Tuning a nanobody against a Paraburkholderia RNase A-like protein

The target is an RNase A-like domain-containing protein from Paraburkholderia: MEHEARTLNGTGGHTLLKHVGKDEAWLRQRLKDEPWIPAATSFKDQRTAERAISEVMMADADRIRLWARSTGMRAPLRITKHVSEDIGYGIVRKTGGLVMGNKVLVVLKGETYNGMPYYVLTAFVDL

The starting nanobody, numbered sequentially rather than by an antibody scheme, is: DVQLQASGGGSVQAGGSLRLSCVASQNTDDFESIGWYRQVPGSQRERVALIYLDEIIYAGSVEGRFTISRDNAKNSIYLQMNNLKPEDSAVYYCRAFYDKVYWGQGTQVTVSS

Modelled complex:
Amino acid sequence: MEHEARTLNGTGGHTLLKHVGKDEAWLRQRLKDEPWIPAATSFKDQRTAERAISEVMMADADRIRLWARSTGMRAPLRITKHVSEDIGYGIVRKTGGLVMGNKVLVVLKGETYNGMPYYVLTAFVDL
Amino acid sequence: DVQLQASGGGSVQAGGSLRLSCVASQNTDDFESIGWYRQVPGSQRERVALIYLDEIIYAGSVEGRFTISRDNAKNSIYLQMNNLKPEDSAVYYCRAFYDKVYWGQGTQVTVSS
């Protein structure tokens, strides 16, 4: 599966591109543009992002399956997991320093897309 | 490459309602944030209502009166503005964050006493 178009369930490509390989200048501009976020972050590279997201999805597969089978309008599913290695970096607004991170947030939206009952809305390094 | 087109502004009397529309050039789920800002001449643009990671954030001055909504089939967001007050008069802008900030053209809202 191509990294850009179909990372997971056919929906992860554009979201991953926004959160992959960003330099410090981009992260600082992001904090200015989005004053409500507590940190601006990036995965190291696309392969690292895909492995981290896949690890999270596999570790919580039963939880995702049960959430996806629920009836009616589902609230988004937010999954936070620590992974075994540093997978990215970011700038925390309160401290201003560039730090490494090994926690991933994956957000799933429970709307049918490409024949699946959900898709990855976004994923990023959670600091 | 991201384009946002806002419409639906106009003039109303205090207590009236208006509905703004913003059509994006792509699915609004692609944006990390998308929403409405407004500007009175001589001031900075201020956030009115925003969808951020599928959560909704309102400015305190409009909470309970304004409702942001989304129709992904039409690549659109809306702002339903009820119980309008003269202080709501401004140019309203659609704004999205994809890889950077994108702005739509403004639409004027004028609320008369």

All structures and binding changes described here are computed predictions, not measurements.

How does binding shift, if at all, with the CDR3 replacements F97W and Y98M? It is predicted to stay about level, so the starting design remains our reference. W97 adds a hydrogen bond to target D33, but M98 loses the tyrosine's hydrogen bond to target H14 and only grazes K18. Binder R95 also loses its salt bridge to target E34. Gains and losses may cancel.

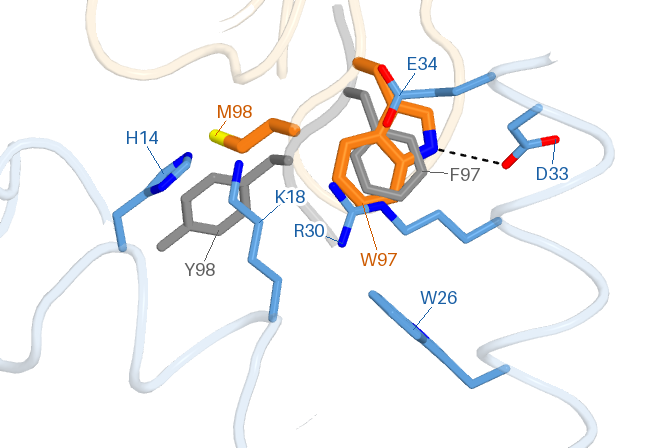
F97W and Y98M near target H14, K18, W26 and D33, with old side chains gray, new ones orange and target residues blue. Only one of the repeated predictions is pictured each time, with dashes for its possible hydrogen bonds; the discussion ignores those that don't recur across predictions.

Do L50I and I57M, both in CDR2, hurt binding? No, they are predicted to help, and this mutant becomes the reference. Position 50 rests against target W36 before and after, while M57 reaches that tryptophan from a position that had no steady contact. Fuller hydrophobic cover of the ring is a plausible reason, though neither replacement is tested alone.

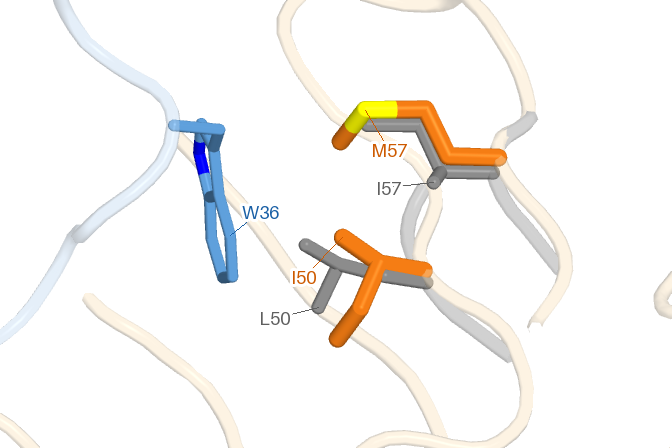
L50I and I57M beside target W36.

What is the verdict on R95H in CDR3? Strongly detrimental, by prediction, so it is dropped. The arginine forms a hydrogen bond to the backbone of target D33 and a salt bridge with E34, whereas histidine only brushes E34. Shorter and mostly uncharged, it probably cannot engage this acidic patch.

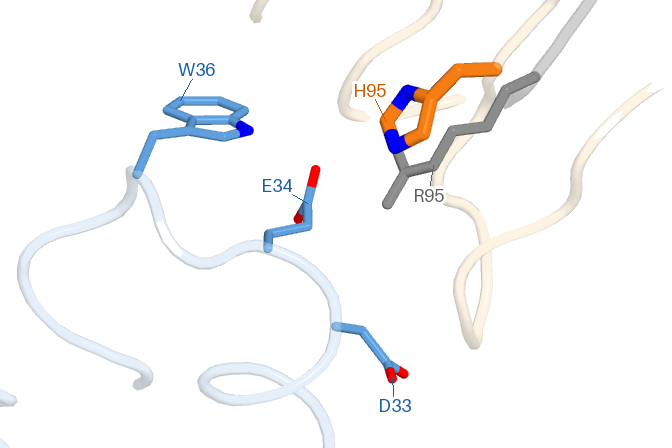
R95H with target D33, E34 and W36.

Is binding gained or reduced with E32D in CDR1? The model predicts a gain, and D32 joins the reference. Aspartate keeps the hydrogen bond to target H19 and the salt bridge to R30, and turns a simple contact with target K18 into another salt bridge. The shorter side chain seems to place its charge better between the two basic residues.

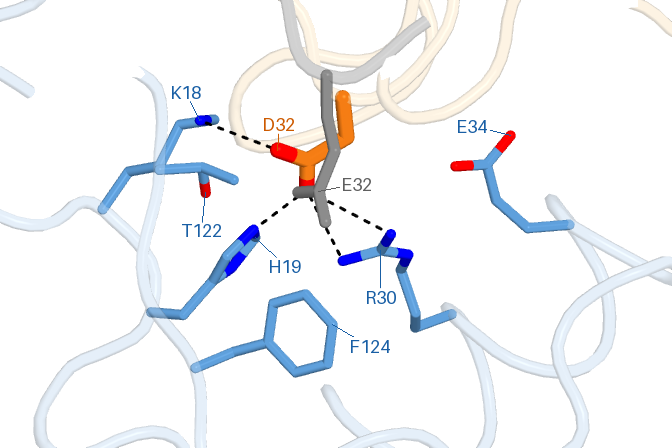
E32D among target K18, H19, R30 and E34.

Which way does binding move with D30H in CDR1 and E55T in CDR2? It hardly moves in the prediction, and the reference stands. Binder position 30 bonds to target K18 through its backbone, which histidine does too. Binder E55 only skims target R78 in the reference, so threonine probably gives up little by losing touch.

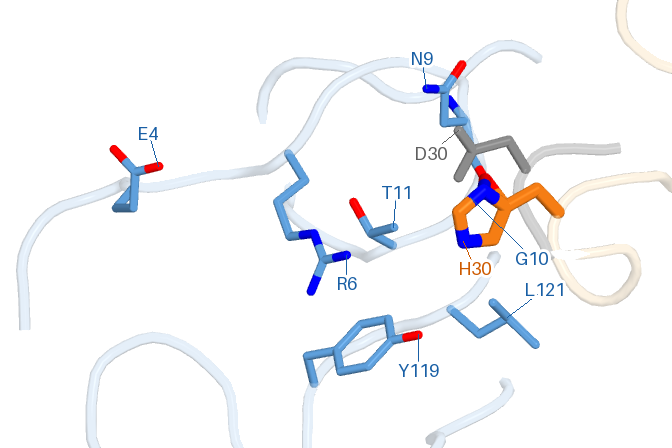
D30H with nearby target residues including R6, Y119 and L121.

Is there a cost to pairing D29G in CDR1 with F97L? Yes, predicted binding suffers badly, and neither is kept. Glycine loses the salt bridge to target K109, the hydrogen bond to Y119 and the contact with L121. Leucine still meets target R30 and D33 but no longer W26 or E34, and the nanobody shifts its pose. Either replacement, or both, could be responsible.

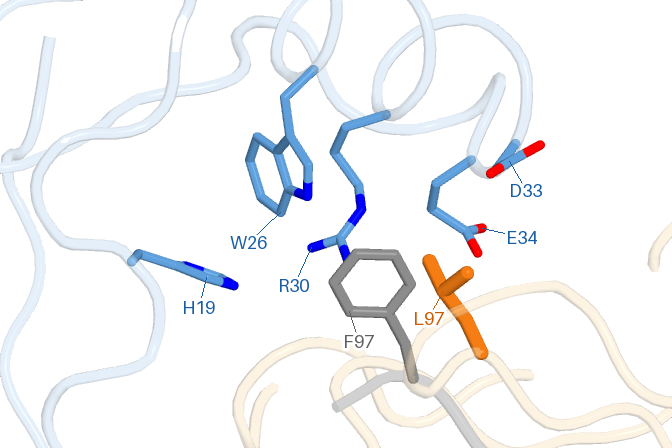
F97L facing target W26, R30, D33 and E34.

How does S33N in CDR1 fare? It is computed to be neutral, so serine stays. Asparagine preserves the hydrogen bond to target E34 and adds contact with W36, while binder Y52 loses target I37 and binder F97 loses target D33. Either small polar side chain appears to serve.

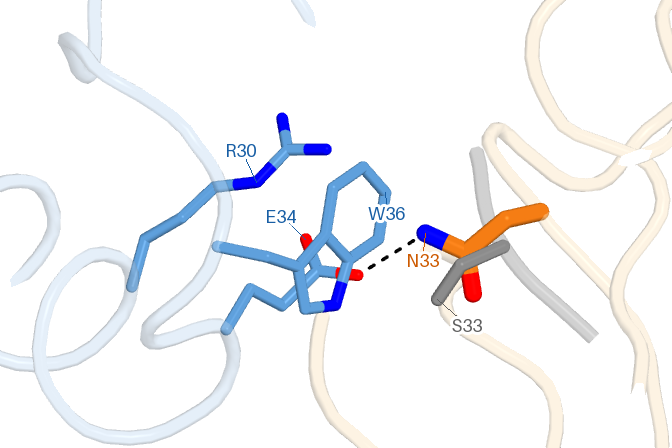
S33N near target R30, E34 and W36.

Does L53I in CDR2 strengthen or weaken binding? It strengthens predicted binding and is carried into the reference. Leucine touches target F124, while isoleucine lies against V107, T122 and F124. A backbone hydrogen bond to target R78 goes, but binder D54 gains a salt bridge to that arginine. Branching closer to the backbone may fit this largely nonpolar strand surface better.

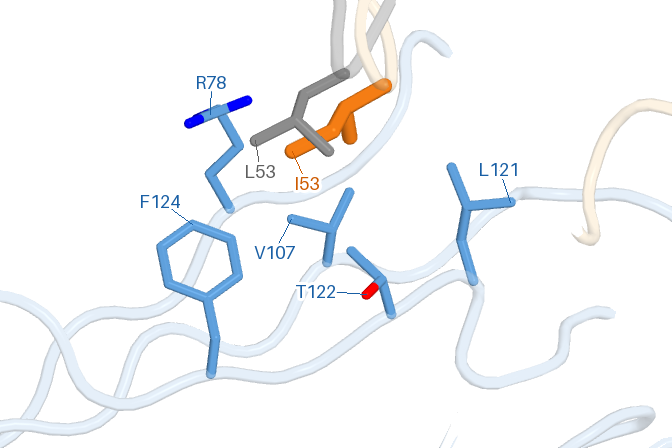
L53I with target R78, V107, T122 and F124.

Does binding shift with D99Y in CDR3? Not appreciably in the model, and the reference is unchanged. Tyrosine adds contacts with target L17 and K18, and the backbone hydrogen bond to target W26 persists. The contacts do not explain why the extra packing earns nothing.

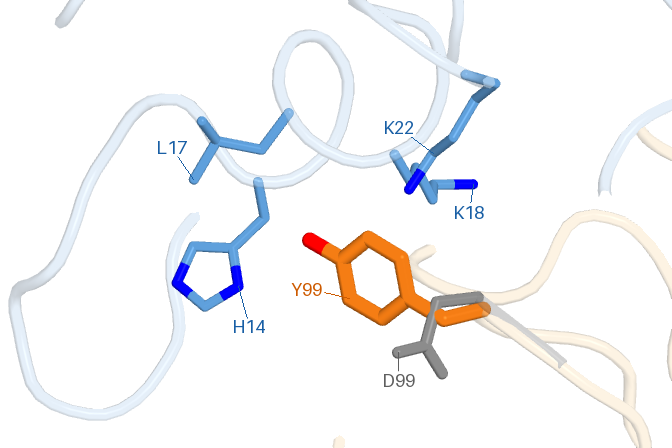
D99Y near target L17, K18 and K22.

Would D30V with F97N harm binding? Yes, it is expected to weaken, so the pair is set aside. Valine retains the backbone bond to target K18 and adds contact with H14. Asparagine forms a hydrogen bond to target E34 but gives up the phenylalanine's packing against W26, R30 and D33. Losing the ring is the likelier cause, though this mutant does not isolate it.

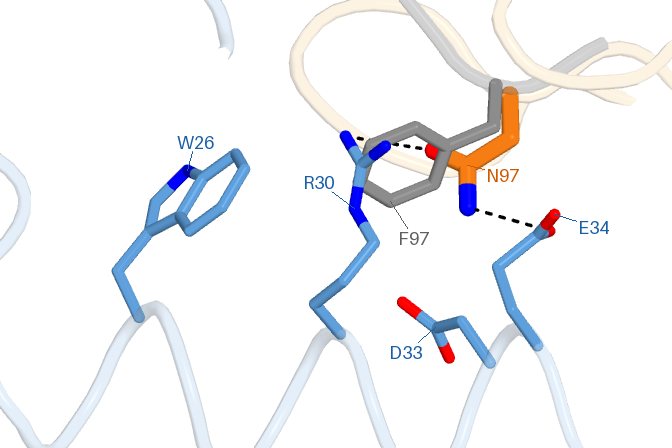
F97N with target W26, R30, D33 and E34.

And the verdict on D32R? It is predicted to be highly detrimental, and aspartate stays. The model cannot place this mutant on the target reliably, so its contacts are unknown. A long, positive side chain would presumably be repelled by target K18 and R30, which both pair with the aspartate.

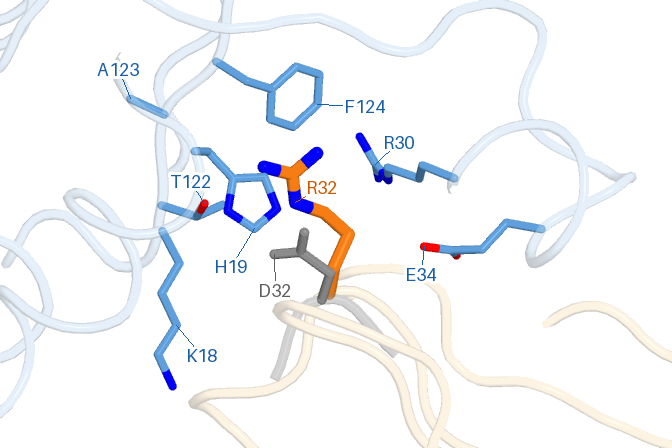
D32R with target K18, H19, R30 and E34.

Is binding gained or lost with N27I in CDR1? Neither, according to the prediction, so it is not adopted. Asparagine has no lasting contact with the target, and isoleucine reaches target R6. That lone contact outside the main site seems to be worth little.

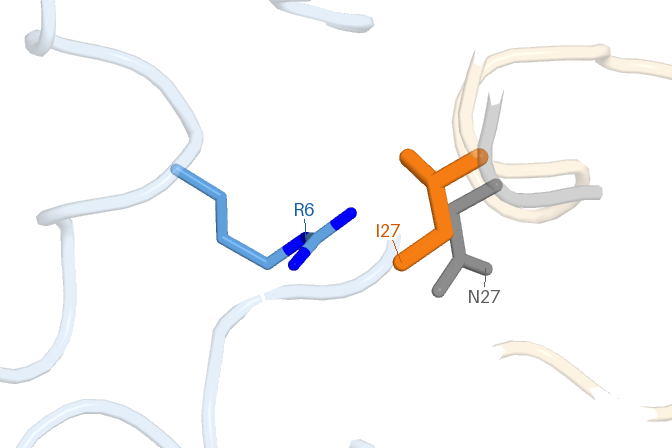
N27I beside target R6.

What happens to binding with D99I? Modelled binding stays about the same, and the reference holds. Isoleucine touches target K18 and keeps the backbone bond to W26, while binder R95 loses its salt bridge to target E34. Aspartate, tyrosine and isoleucine perform alike here, suggesting that the backbone matters more than the side chain.

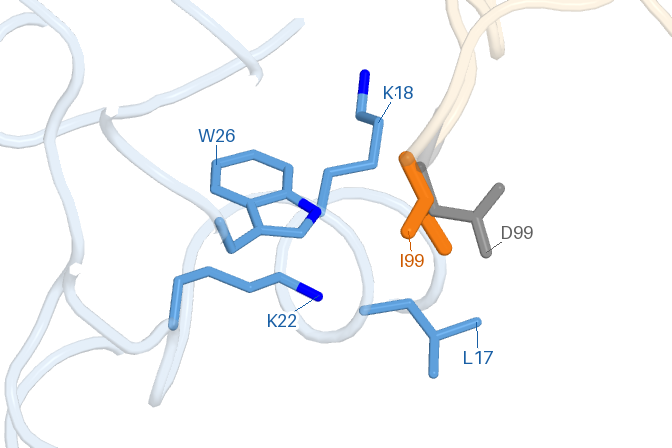
D99I near target L17, K18 and W26.

Does binding suffer when S33G is combined with R95S? Yes, the predicted loss is large, and both are discarded. No trustworthy bound arrangement emerges. The replacements remove two side chains that bond to target E34. The earlier R95H result suggests that losing the arginine could be enough, but the glycine's share is unknown.

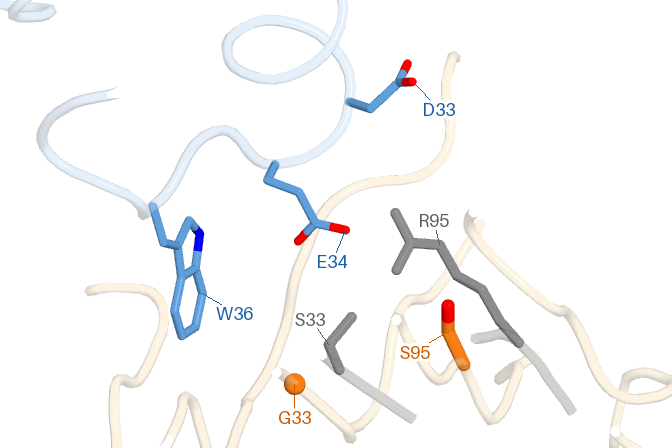
S33G and R95S with target D33, E34 and W36.

What is the call on D29I together with Y52L in CDR2? Detrimental in the prediction, so the reference stays. L52 still contacts target W36 and I37, as tyrosine does. I29 lies against target Y119 and L121 but loses the salt bridge to K109 and the hydrogen bond to Y119. Those polar losses may explain the drop, although the smaller side chain at binder position 52 could contribute.

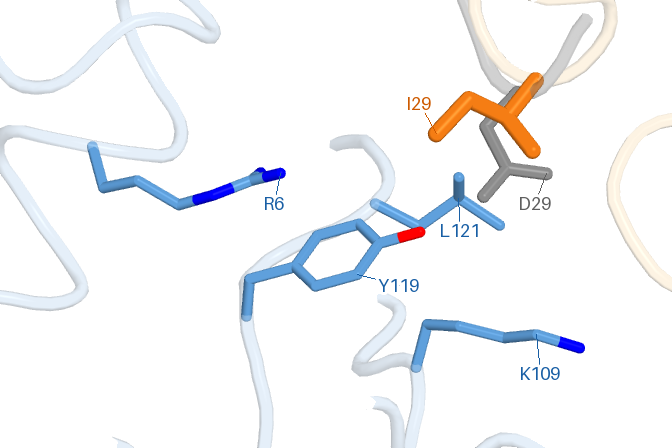
D29I among target R6, K109, Y119 and L121.

Does Y98R raise or lower binding? Neither, as computed binding is essentially unchanged, and tyrosine is retained. Arginine rests against target H14, without the tyrosine's hydrogen bond to it or its contact with K18. Those interactions appear to be replaceable.

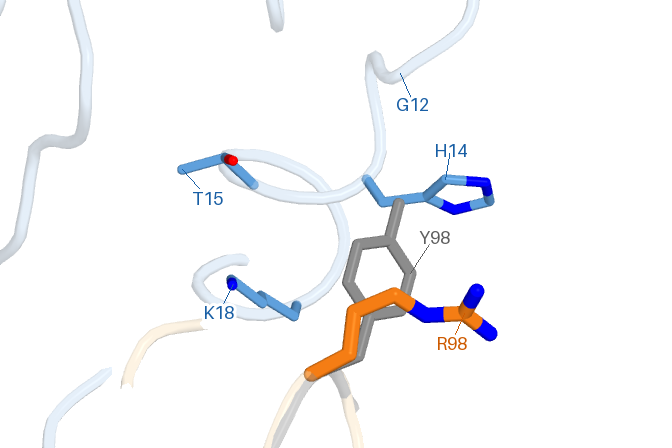
Y98R near target H14, T15 and K18.

The best design carries E32D, L50I, L53I and I57M. It has a confidently modelled interface and is predicted to bind far better than the starting nanobody.

Its sequence is: DVQLQASGGGSVQAGGSLRLSCVASQNTDDFDSIGWYRQVPGSQRERVAIIYIDEIMYAGSVEGRFTISRDNAKNSIYLQMNNLKPEDSAVYYCRAFYDKVYWGQGTQVTVSS

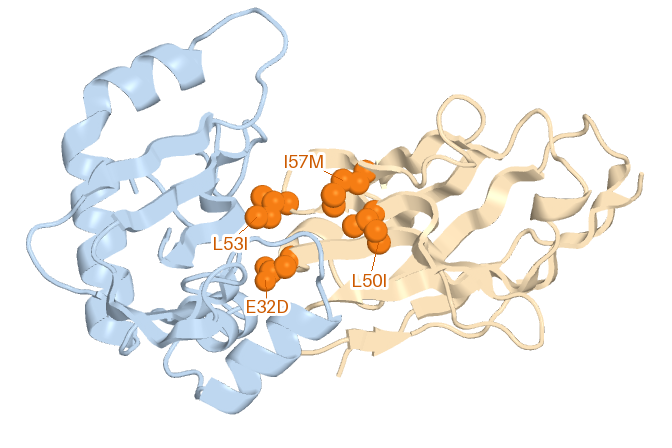
The final complex, with the target pale blue, the binder pale orange and the E32D, L50I, L53I and I57M side chains as orange spheres.

For this target, the predictions favor matched charges alongside well-fitted hydrophobic packing. Binder position 32 calls for an acid, preferably aspartate, facing target K18, H19 and R30. Position 95 calls for arginine against target D33 and E34, although its salt bridge disappears in some neutral mutants and so is unlikely to be its whole contribution. In CDR2, the favored arrangement has I50 and M57 together with Y52 around target W36, and I53 on target V107, T122 and F124. Paired replacements also point, less firmly, to aspartate at binder position 29 for target K109 and Y119, and to an aromatic ring at 97 for target W26 and its neighbors.

The predictions argue against a positive charge at binder position 32, a short substitute for R95, and probably the loss of the acid at 29 or the ring at 97. Serine and asparagine both suit position 33. Positions 27, 30, 55, 98 and 99 tolerate change, but added contacts there bring no predicted gain.